Reshaping a minibinder interface with a DUF5667 domain-containing protein

The starting design was a helical minibinder of 94 residues, set against a largely helical site on the DUF5667 domain-containing protein of Elusimicrobia bacterium GWA2_62_23. All structures and binding effects described here were computed, not measured.

Target sequence: MSRIAILGILLFLSASASAKTPATAEPEKTHAREKHKTAEEIQELRDTAKPLVELRKRQGTEMSVLKRAQVAEKKQLRQRLSGAEPAVRAKAMSDLIKKHRAAFNKARAANKAESDKFVKNNPGTERAYKELLYSGLRVEESSAALVGIGTPKQ

Starting binder sequence: KKEIKKKMEKQFEEYQDDFLEALEDILVESADKDSEDAEKAFEDAWEAFDDFNNRFKFLLQNFSDGGLDEEDALIVLNDLQFEFYDDLDDLDDD

Predicted structure:
């Protein structure tokens, strides 16, 4: 399991990461081909999901902003403690990490509650949103099967 | 297309920095904990990032090949962000 994910790091480290020889994955059974969505069907999904997409985009931006603020706070603390004894530094950093974890988890819970309420009040948006994601992920899955990297888990 | 690809790559670089920060947090927490628990946490963080990196690679490839348009690619990337941060923070809670 972890070795398959490590192969994906090659792209991460340099974007020029060497690729393992792909395992042969073709042909997949095509006699019961999944129905492909038309461009019109995809656009209908986008229009239906759009309010939820915008909510999730804002939530993602907020989580990123929170994470950036937490990273900056840790950097400042490391700088203030550069001359402190190692045990004092470790304790102070551990306390800050715990504070950050609690704040991040609180934000995650608030986002989930907001999304759950939104979906309840806007029927159909979640299904459309998930269908957009599954369309993108299915293309991604299909490419992985063709290349053989990250062989799908059962 | 080129502009969106650069935005995605910049966003990915921020996630790389967050992964490195998570590794540093594990090292700090390990000063007070069993070395085996610290090693497990380090391995779990590495696996989470490997999974995220592999999924980002395929997303970028599909976008570059024209199989996914710009708006859909950004939707998928944003959703991957939630999964990645969830995985990293679960390491710290264990």
């Amino acid at each position: 399991m972890s070795r398959i994910a490590i192969l994906g790091i090659l792209l991460f480290l340099s974007a020029s990461a060497s690729a393992k020889t792909p395992a042969t994955a073709e042909p997949e059974k095509t006699h019961a081909r999944e129905k492909h969505k038309t461009a019109e069907e995809i656009q209908e999904l986008r229009d239906t999901a759009k309010p939820l997409v915008e909510l999730r985009k804002r939530q993602g931006t907020e989580m990123s902003v929170l994470k950036r603020a937490q990273v900056a706070e840790k950097k400042q603390l490391r700088q203030r403690l550069s001359g402190a004894e190692p045990a004092v530094r470790a304790k102070a950093m551990s306390d800050l990490i715990k504070k950050h974890r609690a704040a991040f988890n609180k934000a995650r819970a608030a986002n989930k509650a907001e999304s759950d309420k939104f979906v309840k009040n806007n029927p159909g948006t979640e299904r459309a949103y998930k269908e957009l994601l599954y369309s993108g992920l299915r293309v991604e899955e299909s490419s992985a099967a063709l290349v053989g990297i990250g062989t799908p888990k059962q | 297309k080129k502009e969106i690809k650069k935005k995605m790559e910049k966003q990915f670089e921020e996630y790389q920095d967050d992964f490195l920060e998570a590794l540093e947090d594990i090292l700090v927490e390990s000063a007070d904990k069993d070395s085996e628990d610290a090693e497990k946490a380090f391995e779990d963080a590495w696996e989470a990032f490997d999974d995220f990196n592999n999924r980002f690679k395929f997303l970028l490839q599909n976008f570059s090949d024209g199989g996914l348009d710009e708006e859909d690619a950004l939707i998928v990337l944003n959703d991957l962000q939630f999964e990645f941060y969830d995985d990293l923070d679960d390491l710290d809670d264990d």

The binder's first helix presented acidic side chains to target Arg68, Lys74 and Arg78, and rested its Val28 against target Met93 and Ile97. Its third helix ran past target Arg46, Val53, Arg56 and Gly60 toward Phe104, while its acidic tail met target Arg101 and Arg108. The second helix touched the target more sparingly.

1. The first round tried N53L in the binder's second helix, where Asn53 had no lasting contact with the target. With leucine there, recognition was predicted to deteriorate, and the starting design remained the running best. The variant could not be placed reliably on the target, so contacts did not explain the loss.

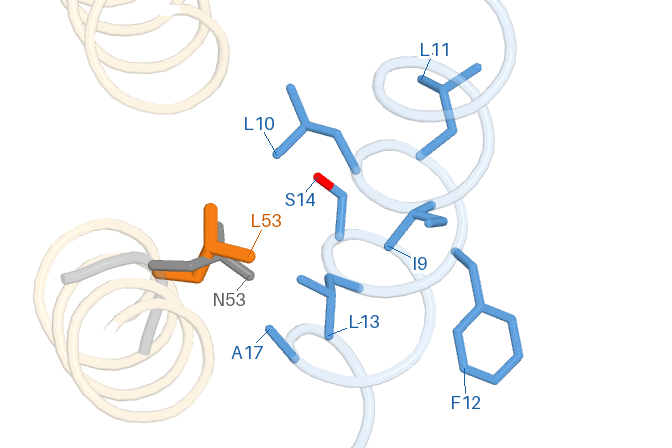
N53L near target Ile9, Phe12 and Leu13, with the old side chain in gray, the new one in orange and target residues in blue. In every panel, a dashed line is a polar contact in that particular model; some don't hold up in repeat predictions, and the text doesn't count them.

2. F12L and D79F came together. Binder Phe12, in the first helix, had no steady partner, whereas Asp79, in the third, formed a salt bridge with target Arg56, hydrogen-bonded to Tyr129 and touched Leu133. Predicted binding came out far weaker than for the running best. No dependable pose emerged. Phenylalanine cannot keep the hydrogen bond, a plausible cost, but neither substitution was tested alone.

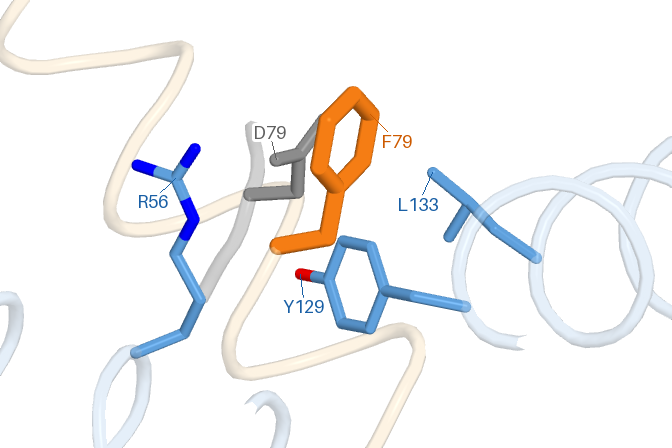
D79F with target Arg56, Tyr129 and Leu133.

3. D89V changed a residue in the binder's tail that lay against target Phe104. In the model, this form performed better than the running best and replaced it. Val89 touched both Phe104 and Arg108 of the target, while a shift in pose took binder Trp46 off target Ile9. A small nonpolar group probably suited the aromatic ring and the arginine's hydrocarbon stem better than a carboxylate did.

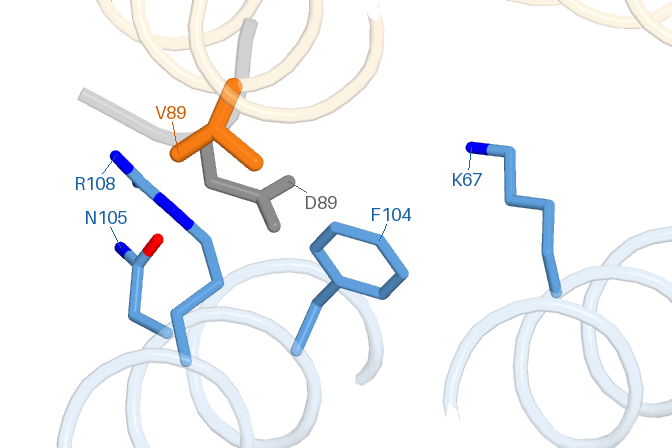
D89V with target Phe104, Asn105 and Arg108.

4. Q81M replaced a third-helix glutamine that rested on target Gly60 and hydrogen-bonded to its backbone. Following this substitution, the modelled complex showed severely impaired binding. Met81 still touched Gly60, but the hydrogen bond was gone and the binder had moved. Glycine leaves its backbone accessible, which may have favored an amide over a similarly sized nonpolar group.

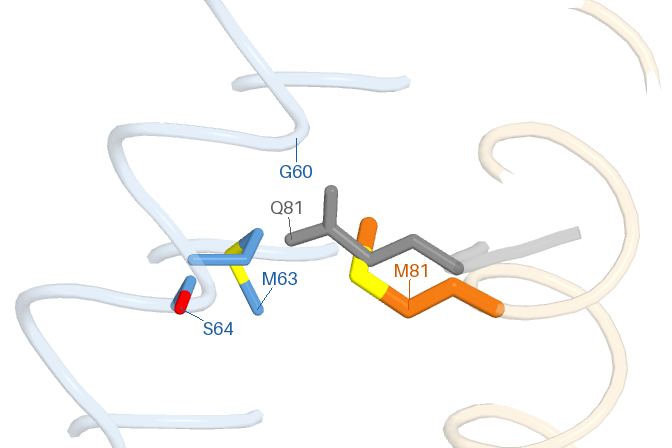
Q81M with target Gly60, Met63 and Ser64.

5. F82W enlarged a third-helix ring that lay across target Arg56, Gln59 and Gly60. It seemed to leave predicted affinity about intact, and was not carried forward. Trp82 kept target Arg56 and reached Arg108 and Lys112, but binder Asn78 and Asp79 lost their polar links to Arg56. The gains and losses apparently cancelled.

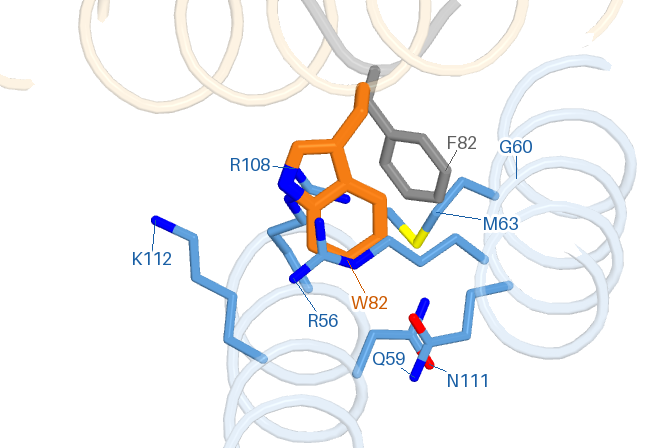
F82W with target Arg56, Gln59, Gly60, Arg108 and Lys112.

6. V89K and D92M altered the tail, where Val89 touched target Phe104 and Arg108, and Asp92 met target Arg101 through packing and a backbone hydrogen bond. Engineered into the running best, the pair was predicted to loosen binding greatly. Met92 preserved the aspartate's contacts, but Lys89 left Phe104 for target Asn105 and brought its positive charge close to Arg108. Repulsion was a likely contributor, although D92M could not be cleared.

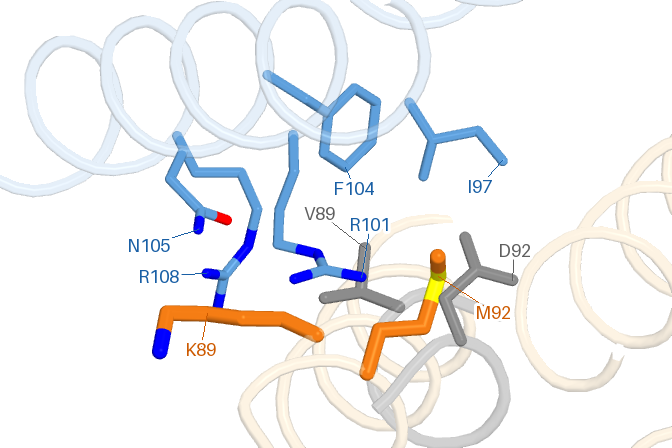
V89K and D92M with target Arg101, Phe104, Asn105 and Arg108.

7. D86E lengthened a third-helix aspartate that leaned on target Arg108 and formed a salt bridge with it. Recognition was predicted to deteriorate sharply. Glu86 still touched the arginine in a shifted pose, but the salt bridge disappeared. One extra methylene probably put the same charge in the wrong place.

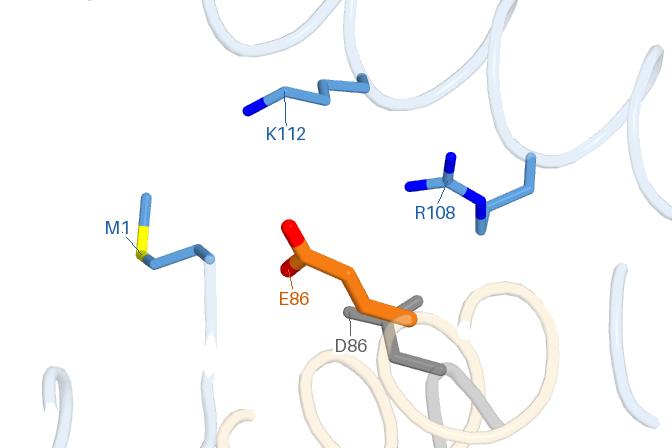
D86E with target Arg108 and Lys112.

8. Q81I was paired with D93N. Binder Gln81 hydrogen-bonded to the backbone of target Gly60, while Asp93 in the tail only grazed target Arg101. With both substitutions, computed binding came out much weaker than for the running best. No trustworthy arrangement was found. Removing the amide at position 81 may have hurt as in round 4, though the lost tail charge could also have mattered.

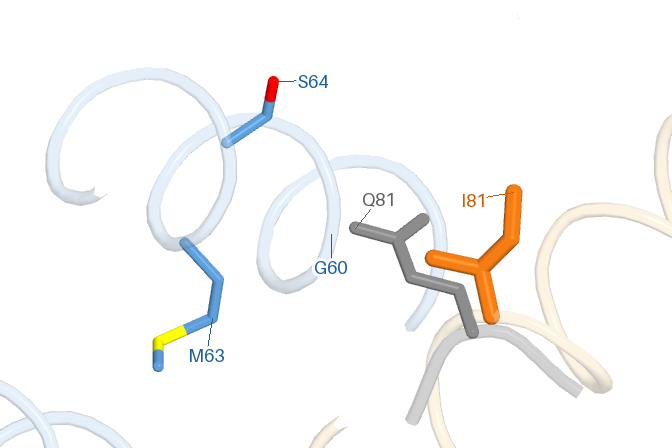
Q81I with target Gly60, Met63 and Ser64.

9. Y85S removed a third-helix ring that spanned target Met63, Lys67 and Phe104. This form was predicted to perform worse than the running best. Ser85 retained only Phe104, and binder Gln81 lost its hydrogen bond to target Gly60. Serine was presumably too small to bridge these helical surfaces.

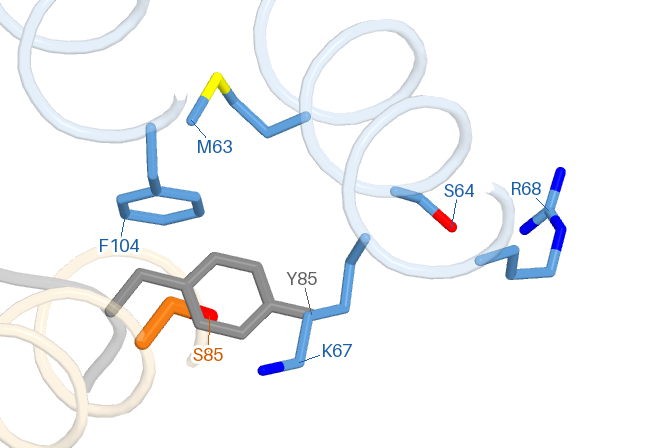
Y85S with target Met63, Lys67 and Phe104.

10. V76F enlarged a third-helix valine that, in the running best, sat against target Leu137. Following the substitution, the complex showed greatly impaired binding in the prediction. The binder's position became uncertain, so crowding by the larger ring was only a possible explanation.

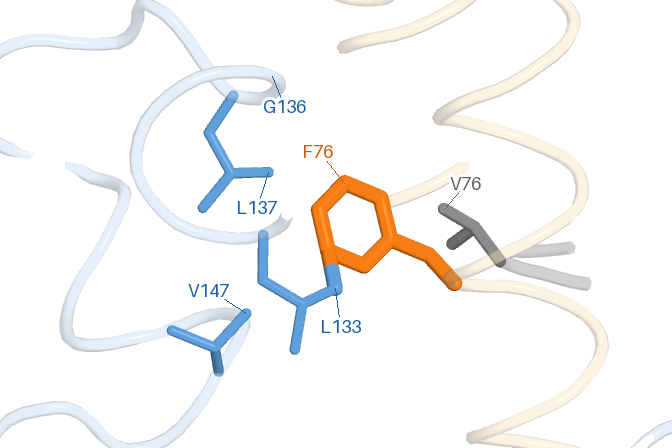
V76F with target Leu133, Gly136 and Leu137.

11. D79R reversed the charge of the binder aspartate that engaged target Arg56, Tyr129 and Leu133. It seemed to diminish predicted affinity drastically. No reliable pose remained to inspect, but a long, positive side chain would plausibly be hard to accommodate beside Arg56.

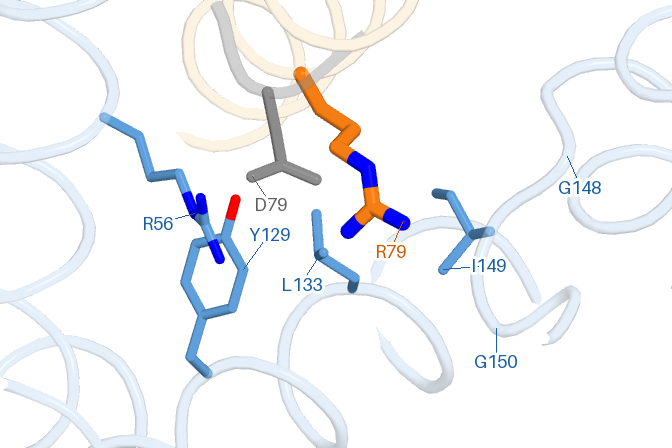
D79R with target Arg56, Tyr129 and Leu133.

12. E29D shortened a first-helix glutamate that by then touched target Ile97 and formed a salt bridge with Arg101. Built into the running best, it loosened modelled binding. Asp29 kept the salt bridge but no longer reached Ile97, suggesting that glutamate's extra carbon supplied useful packing.

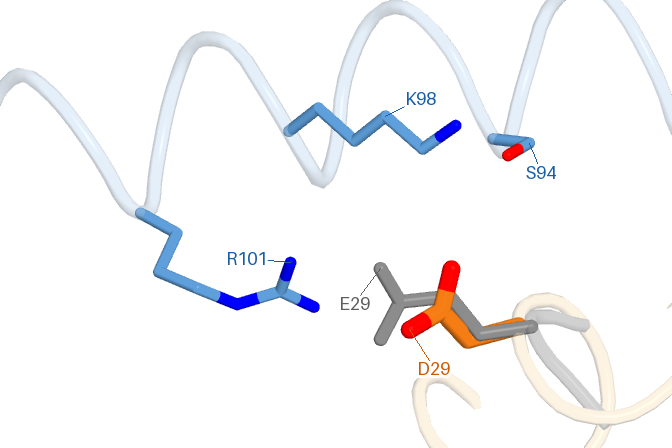
E29D with target Ser94, Lys98 and Arg101, the old binder laid onto the new pose.

13. D17N and L68N were tried together. Binder Asp17, in the first helix, had no persistent contact, while Leu68, in the loop before the third helix, covered target Gly136. Recognition was predicted to worsen. Neither asparagine held a steady contact, although binder Phe42 gained one with target Ile9. Losing the leucine's packing was the more visible explanation, but it was not isolated.

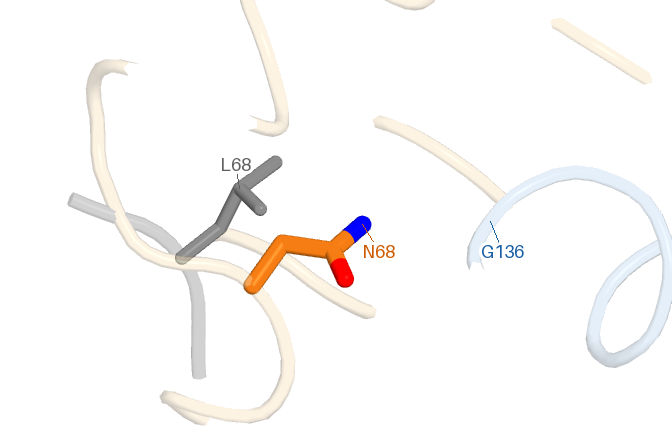
L68N with target Gly136.

14. A31P placed proline in the loop after the binder's first helix, where Ala31 made no regular contact with the target. Predicted binding came out stronger than for the running best, and A31P was carried forward with D89V. Pro31 did not engage the target either. As the pose shifted, binder Asp87 gained a salt bridge with target Lys153, and binder Val89 left target Arg108. Proline may have stiffened the loop, but no direct contact accounted for the gain.

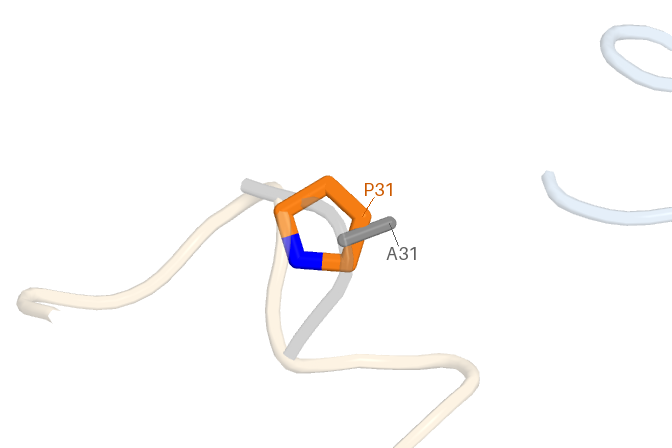
A31P, with no target residue near enough to be drawn.

15. N78D and D79H changed neighbors in the third helix. Asn78 hydrogen-bonded to the backbone of target Arg56, while Asp79 paired with that arginine's charge and contacted target Tyr129 and Leu133. This form performed better in the prediction and became the running best. Asp78 lay against target Lys57, and His79 gave up the salt bridge but kept the Tyr129 hydrogen bond while packing against Tyr129 and Leu133. Elsewhere, binder Glu71 gained a salt bridge with target Arg46, and binder Asp86 lost its bridge to target Arg108. Histidine may have combined ring packing with hydrogen bonding as the negative charge moved next door, but the credit belonged to the pair.

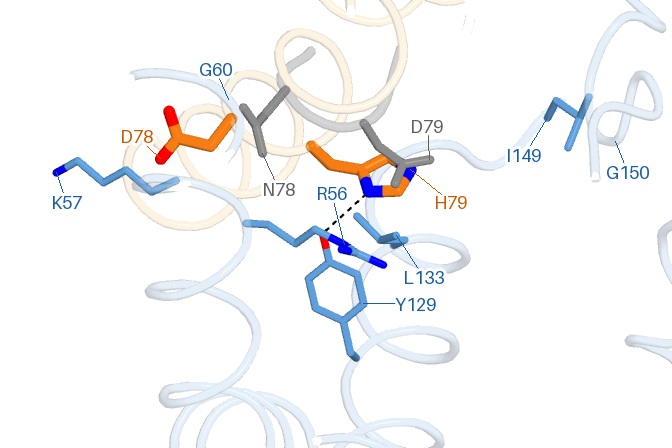
N78D and D79H with target Arg56, Lys57, Tyr129 and Leu133.

16. D18F replaced a first-helix aspartate that touched target Lys67 and formed a salt bridge with Arg68. The resulting complex showed heavily impaired computed binding. Phe18 lay against target Lys67, Arg68 and Val71, and contacts along the binder's third helix rearranged. The added packing apparently could not repay the lost charge pairing.

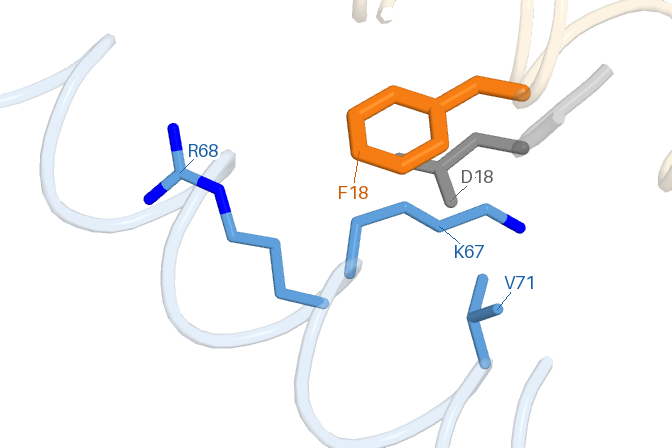
D18F with target Lys67, Arg68 and Val71.

17. L80I was combined with F82W in the third helix. Binder Leu80 had no stable target contact, and Phe82 rested on target Arg56 and Gln59. Introduced into the running best, the pair was predicted to loosen binding. Ile80 just brushed target Leu146, while Trp82 kept the old contacts and added a hydrogen bond to Gln59. These contacts did not explain the decline. F82W had been neutral only in an earlier background, so L80I could not be blamed alone.

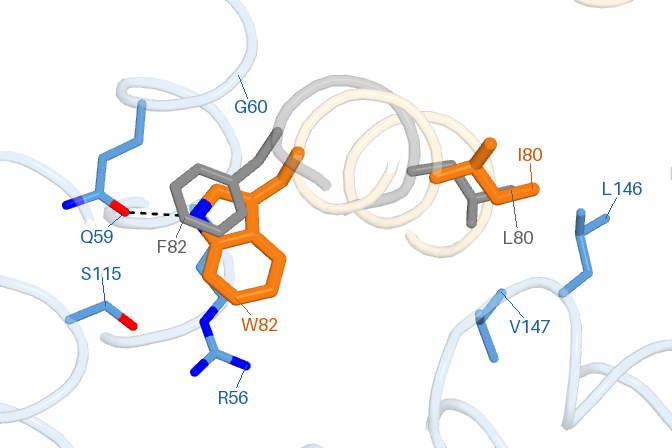
L80I and F82W with target Arg56, Gln59 and Leu146.

The best design overall came from round 15 and carried A31P, N78D, D79H and D89V. It was predicted to bind far better than the start, with a confidently modelled interface.

Final binder sequence: KKEIKKKMEKQFEEYQDDFLEALEDILVESPDKDSEDAEKAFEDAWEAFDDFNNRFKFLLQNFSDGGLDEEDALIVLDHLQFEFYDDLVDLDDD

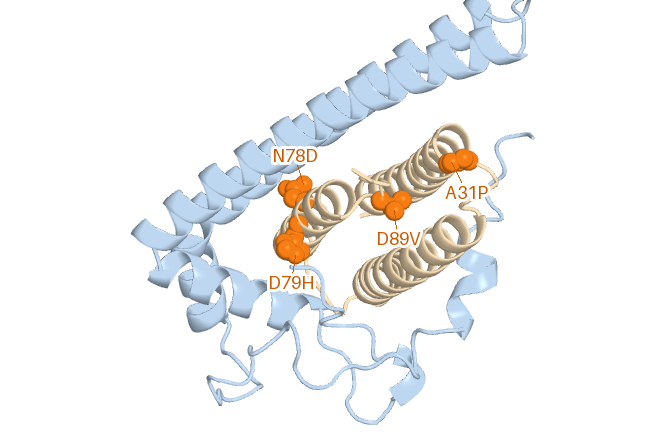
The whole final complex, with the target in pale blue, the binder in pale orange and side chains that differ from the start as orange spheres.

The predictions favored a binder that met this basic surface with well-placed acids. In the final model, binder Glu14, Asp18, Glu21, Glu24 and Asp25 faced target Arg68, Lys74 and Arg78. Binder Asp69, Glu71 and Asp72 surrounded target Arg46, and binder Glu29, Asp90 and Asp92 engaged target Arg101 or Arg108. Length mattered as well as charge: when tested, glutamate was preferred at binder position 29 and aspartate at 86.

Along the binder's third helix and its flanking loops, the predictions favored leucine at 68, compact valine at 76, an amide at 81, aromatic rings at 82 and 85, and a small nonpolar residue at 89. Position 79 did best with hydrogen-bonding histidine accompanied by aspartate at 78, and proline helped at 31, away from the interface. The models argued against extra bulk at 76, a small side chain at 85, positive charges beside the target's arginines, and trading the polar groups at 18 or 81 for hydrophobic packing alone.